Engineer: The target is a bacterial BrnT family toxin: MAIGFEWDERKRASNERKHGVDLLRAARIFEGEVLEAPDRRRDYGEPRFIAIGLVGDDCFVLVWTPRNGRRRLISAWKGGRDERQIHQDRVSGRNPRDG

The starting binder is a nanobody: QVQLQESGGGLVQAGGSLTLSCAVSGLIDILIAAGWFRQAPGKEREFVAAIRLSSGTTYYTDSVKGRFTISRDNAKNTVFLQMNSLKPEDTAVYYCAAALPNYDLRLDDPDDYAYWGQGTQVTVSS

Predicted starting complex, target first:
Amino acid sequence: MAIGFEWDERKRASNERKHGVDLLRAARIFEGEVLEAPDRRRDYGEPRFIAIGLVGDDCFVLVWTPRNGRRRLISAWKGGRDERQIHQDRVSGRNPRDG
Amino acid sequence: QVQLQESGGGLVQAGGSLTLSCAVSGLIDILIAAGWFRQAPGKEREFVAAIRLSSGTTYYTDSVKGRFTISRDNAKNTVFLQMNSLKPEDTAVYYCAAALPNYDLRLDDPDDYAYWGQGTQVTVSS
């Protein structure tokens, strides 16, 4: 079953202003390999997830929460060297340090 | 999804050494950094050391520089804190923590760490 997205247009505009990233473009990471984990830094009142993936040559970090059977997009930014490296390690099917 | 478990705490005389270990299990691939924090009775949790897991870059609070060393193994399954020249003021519960990617990640801020261990007691006697 394909999972859809939802978002708030004001938050989408704010995210682009703050981070230079369009939430909907960042959501395209789900078209490929995604590293994902629950965000347990605090109690947000609902589960939050952090995902890392690629769209073209860009590495994005995306925060989302499940709502009404969809992924509600909260924020996104470009991943740095560390985020790109950990995604590359996952996609290669081995840790580069293994050899 | 990510679990951390500290070990290696105990009682040691001032001037002595201890090595703390933090076993990391679960979905560890997404972790960007690991850190050690400590909390003495009646005090707030304070930053001790952190390491960026991919690069190996390390960070320390001033009071432990030159005495403590944070490191990790090749598989990033274990994070270590080597504590040398221990002082009574190092007495605390030590917590291992792990961070997910975050915009403008602050490695010395406990609020930026998503996963925490249960803590291990370190007691340094005079």

Where do they meet?

Analyst: The site spans target strands carrying L35 to P38, I50, I52, V61 and W77, a charged loop from D39 to R42, and the helical residues H19, R81, D82, E83, Q85, I86 and R90. Numbering is sequential along each chain and follows no antibody scheme. All structures and binding effects here are computed predictions, plausible but unmeasured.

Engineer: The first round is L31D, in the binder's CDR1, where leucine only grazes target I86. Tell me whether it affects binding.

Analyst: It seems to: predicted binding weakens sharply, and the variant cannot be placed reliably on the target. So faint a contact doesn't explain that. Leucine may support the loop's shape, or aspartate may be repelled by the acidic patch around target D82.

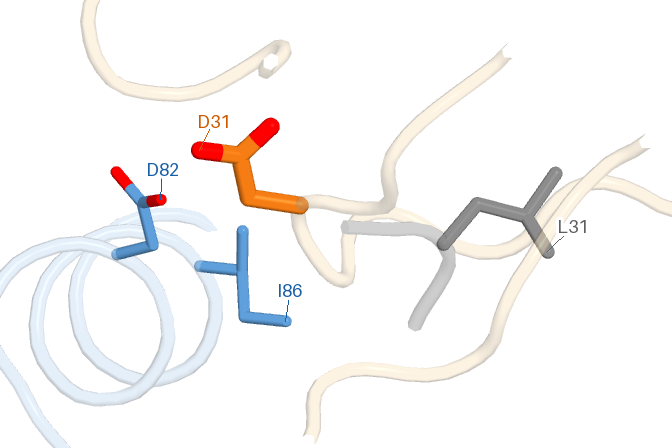
L31D is laid onto the earlier pose near D82 and I86, with the old side chain gray, the new one orange and target residues blue. Each close-up shows one of several predicted models, with close polar atoms joined by dashes; a bond that most other predictions lack is treated as absent in the text.

Engineer: In CDR3, P101 rests against target I52, V61 and E83. Where does P101E stand relative to the starting design?

Analyst: Far behind in the predictions, with no dependable binding position. The swap probably forces a negative charge against hydrophobic residues and the target's own E83, while giving up proline's restraint on the loop.

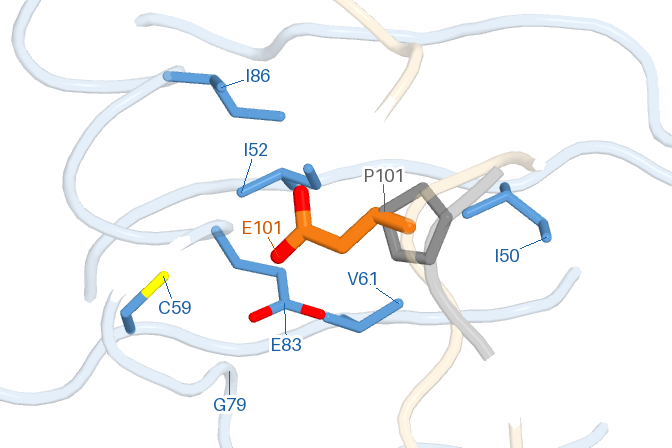
P101E is overlaid on the earlier pose among target residues including I50, I52, V61 and E83.

Engineer: S55 in CDR2 just brushes target D82. How would binding shift with S55R?

Analyst: It would probably strengthen. Arginine forms a salt bridge with D82 and lies against target R81. The added attraction and packing seem to outweigh having like charges close together. S55R is carried forward in the best design so far.

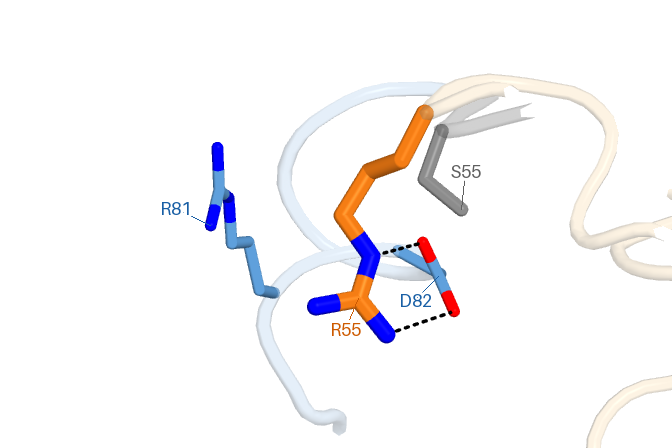
S55R is shown with target R81 and D82.

Engineer: Y103 in CDR3 sits against target H19 and W77. Does Y103G affect binding?

Analyst: It appears to: modelled binding weakens. Glycine hardly reaches W77, and binder N102 loses its hydrogen bond to target R41. Removing the ring likely leaves the target's aromatic patch uncovered and loosens the loop.

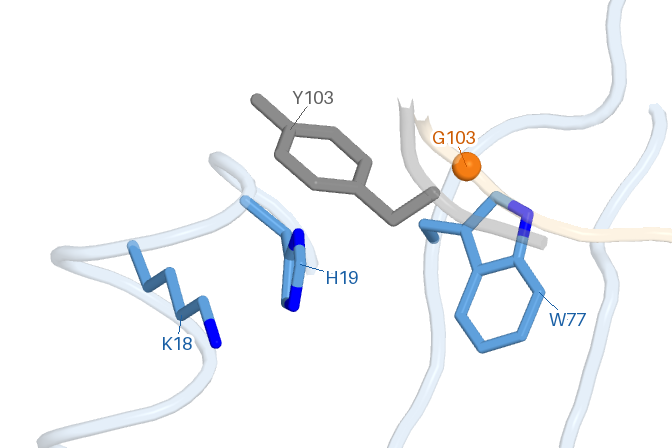
Y103G is shown beside target K18, H19 and W77.

Engineer: I32 in CDR1 leans on target D82. Where does I32R stand against the best design so far?

Analyst: Behind it, as computed. Arginine keeps that contact and forms salt bridges with target D82 and E83, but binder P101 loses contact with target I50, and the N102 hydrogen bond to target R41 goes. Accommodating the longer side chain may displace CDR3, costing more than the charge pairs return.

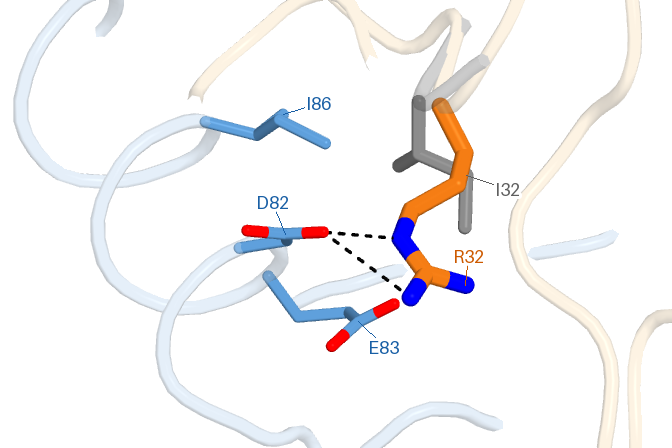
I32R is shown with target D82, E83 and I86.

Engineer: Back at the binder tyrosine that meets target H19 and W77, how would binding shift with Y103L?

Analyst: It would likely weaken. Leucine still lies against W77 but loses H19. Hydrophobicity alone seems insufficient, perhaps because it takes a broad, flat side chain to span both target rings.

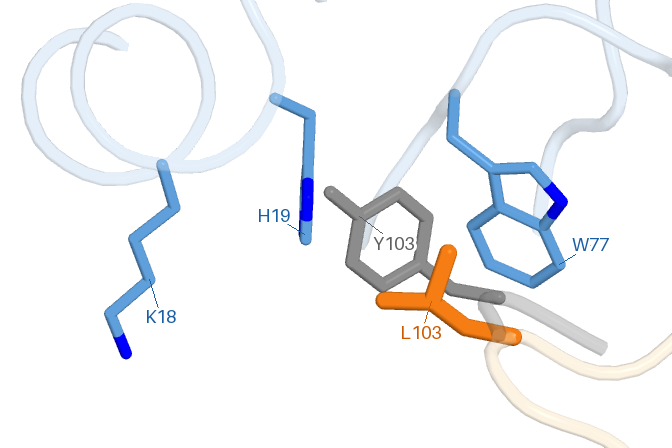
Y103L is shown near target K18, H19 and W77.

Engineer: This round repeats L31D, now with R55 in the binder. The leucine again only skims target I86. Tell me whether binding changes.

Analyst: It seems to: predicted binding falls steeply, again without a reliable placement. The added arginine doesn't offset the swap. The contacts still offer little explanation, though a disturbed CDR1 or charge repulsion remains plausible.

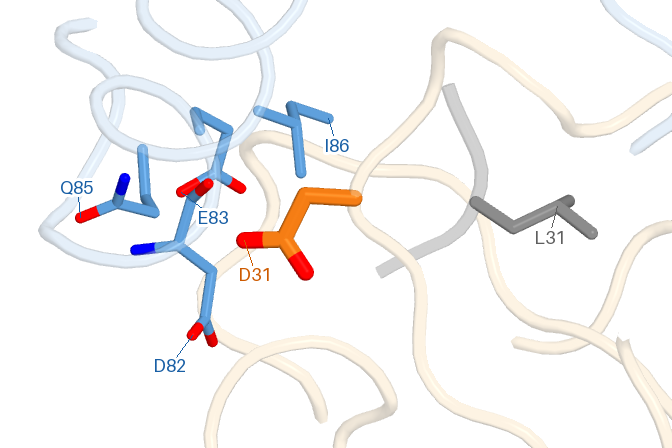
L31D is laid onto the earlier pose beside target D82, E83, Q85 and I86.

Engineer: R52 in CDR2 makes a salt bridge with target D82. Where does R52K stand?

Analyst: Behind the best design so far in predicted binding. Lysine also bridges to D82, so the contacts don't account for the loss. Arginine's flat, branched tip may offer better hydrogen-bond geometry than lysine's amine.

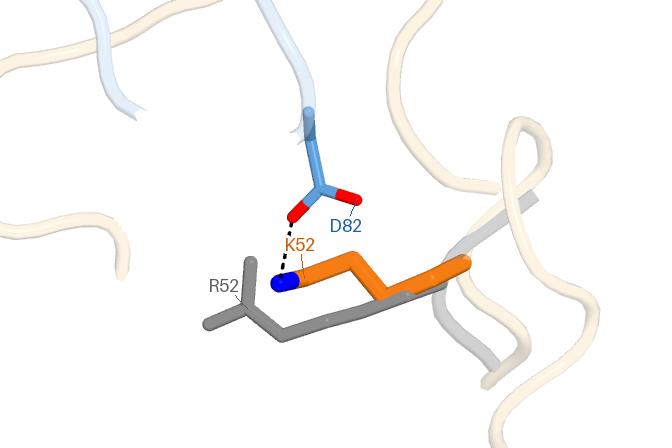
R52K is shown with target D82.

Engineer: How would binding shift if the binder took on Y103F, again at the position against target H19 and W77?

Analyst: It would probably not shift, so tyrosine stays. Phenylalanine keeps both contacts. Together with the glycine and leucine swaps, this suggests that the aromatic ring does the work and the hydroxyl adds little.

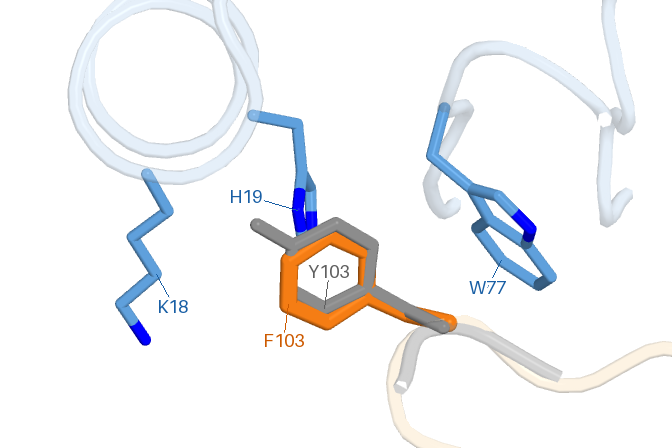
Y103F is shown alongside target K18, H19 and W77.

Engineer: Next is I32N, replacing the CDR1 isoleucine that rests on target D82. Does it affect binding?

Analyst: Apparently so: computed binding is much weaker. Asparagine makes a hydrogen bond to target E83 but gives up the packing against D82, and binder P101 loses target I50. Since arginine also falls behind, this position seems to prefer compact hydrophobic bulk despite its acidic neighbors.

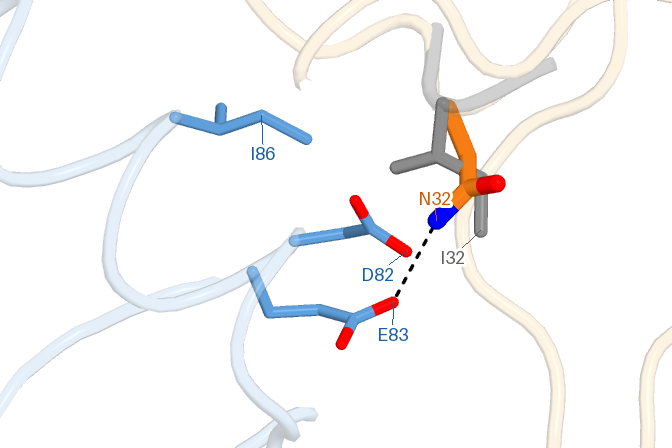
I32N is shown near target D82, E83 and I86.

Engineer: R106 in CDR3 has no consistent contact with the target. Where does R106A stand against the best design so far?

Analyst: It is predicted to fall behind. Alanine makes no lasting contact either, so the interface gives no direct explanation. Arginine might help hold CDR3 in shape or contribute a useful charge at longer range.

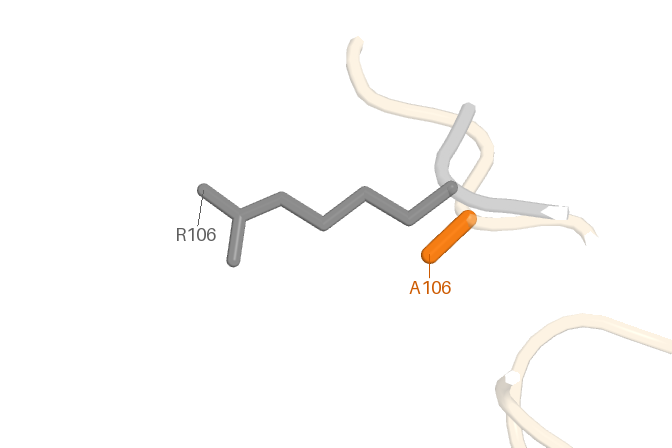
R106A is shown with no target residue close enough to draw.

Engineer: L100 in CDR3 nestles against target D39 and I50. How would binding shift with L100H?

Analyst: It would likely stay about level, and leucine is kept. Histidine retains those contacts, adds target R41 and hydrogen-bonds to the backbone of target R40. Binder I32 gains target I86, while binder I30 loses target E36. The cost of partly burying a polar ring may cancel the gains.

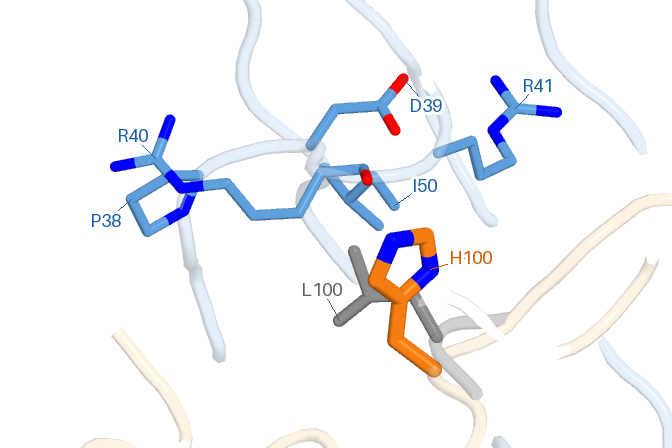
L100H is shown with target P38, D39, R40, R41 and I50.

Engineer: N102 in CDR3 hydrogen-bonds to target R41. Tell me whether N102L affects binding.

Analyst: It seems to: predicted binding improves. Leucine lies against R41, although binder I30 loses target A37 and binder P101 loses target I50. Arginine has a long hydrocarbon stem, and covering it may be worth more than a hydrogen bond for which water competes. N102L joins S55R in the best design so far.

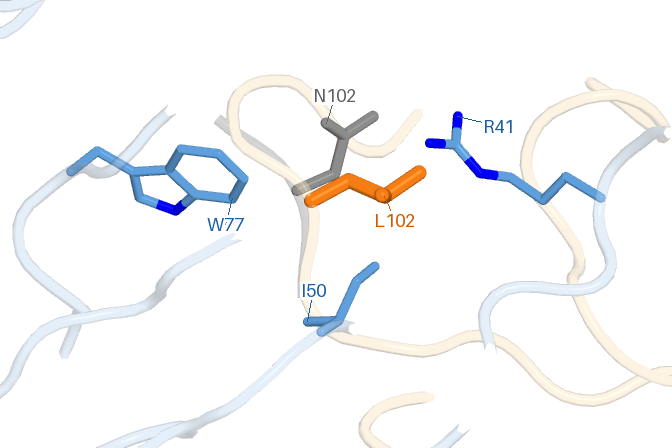
N102L is shown beside target R41, I50 and W77.

Engineer: S54 in CDR2 makes only glancing contact with target D82 and Q85. Where does S54V stand?

Analyst: Ahead of the best design so far, by prediction. Valine settles against both residues, probably filling space along the helix that serine leaves open. S54V is carried forward with S55R and N102L.

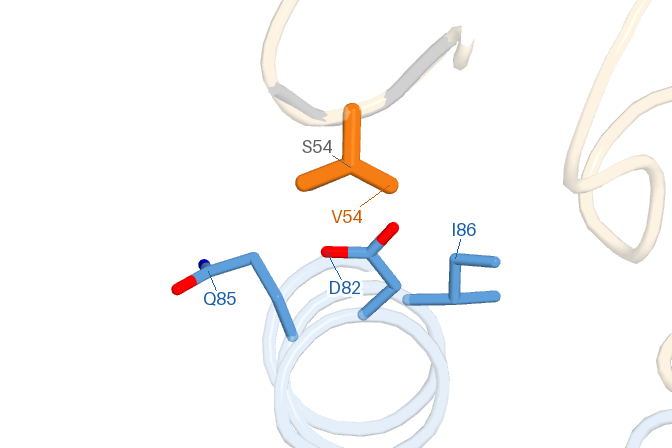
S54V is shown with target D82, Q85 and I86.

Engineer: Y115 in CDR3 hydrogen-bonds to the backbone of target P38 and rests on target R40. How would binding shift with Y115K?

Analyst: It would likely weaken a great deal. Lysine holds no consistent contact with the target. It probably cannot reproduce the ring's packing and hydrogen-bond geometry, and its positive charge may be unwelcome beside R40.

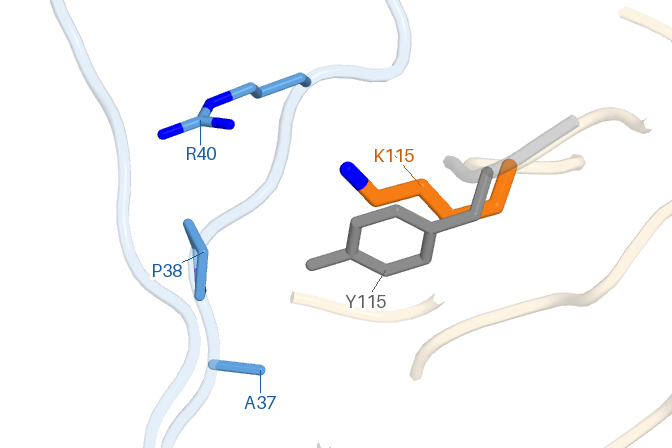
Y115K is shown near target A37, P38 and R40.

Engineer: L27 in CDR1 lightly brushes target E36. Does L27D affect binding?

Analyst: It doesn't appear to in the predictions, so leucine stays. Aspartate only grazes target E36 and R90, and the binder's framework residue Q1 loses contact with target P38. This position probably lies at the rim, where a charge can remain in water.

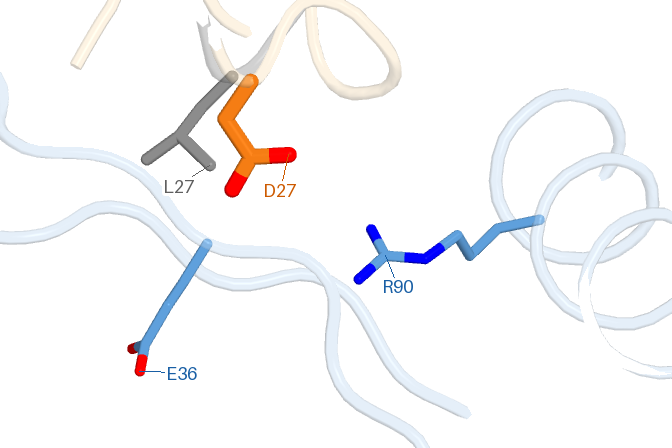
L27D is shown with target E36 and R90.

Engineer: L100V replaces the CDR3 leucine that meets target D39 and I50. Where does it stand against the best design so far?

Analyst: Behind, as modelled. Valine keeps I50 but loses D39. Binder A114 gains target R40, while binder I30 loses target E36. Leucine and histidine both reach D39 and fare alike, so valine is probably too short.

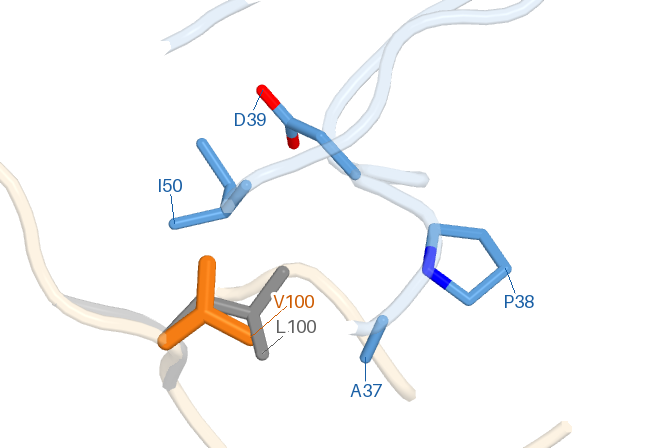
L100V is shown beside target A37, P38, D39 and I50.

Engineer: Which design comes out best overall?

Analyst: The one carrying S54V, S55R and N102L. It is predicted to bind far better than the start, with a confidently modelled interface. Its sequence is: QVQLQESGGGLVQAGGSLTLSCAVSGLIDILIAAGWFRQAPGKEREFVAAIRLVRGTTYYTDSVKGRFTISRDNAKNTVFLQMNSLKPEDTAVYYCAAALPLYDLRLDDPDDYAYWGQGTQVTVSS

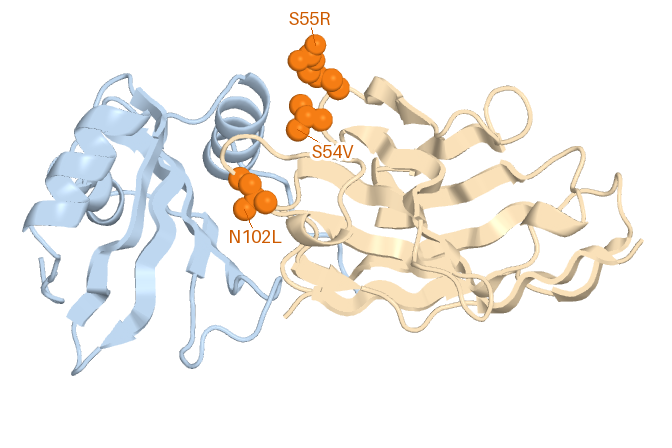
The whole final complex shows the target in pale blue and the binder in pale orange, with the S54V, S55R and N102L side chains as orange spheres.

Engineer: What does this target want from a binder?

Analyst: The predictions favor a CDR3 that fits closely over the target's strands and charged loop. That means proline at binder position 101 against target I52, V61 and E83, and enough reach at 100, from leucine or histidine, to span target D39 and I50. They favor leucine at 102 along target R41, an aromatic ring at 103 across target H19 and W77, and tyrosine at 115 against target P38 and R40.

Along the target helix bearing D82, they favor isoleucine at binder position 32, valine at 54, and arginines at 52 and 55. Neither arginine's salt bridge to D82 persists in the final model, so their exact role is uncertain. Binder D29 pairs with target R90, and binder I30 covers target L35, E36 and I52, though no round tests either position.

The predictions disfavor acidic residues at binder positions 31 and 101, polar or charged replacements at 32, lysine at 52 or 115, a shorter side chain at 100, and loss of the ring at 103. They also favor keeping binder L31 and R106, despite little or no direct contact. Even beside this target's charged residues, they often prefer a snug nonpolar side chain to an extra hydrogen bond or salt bridge.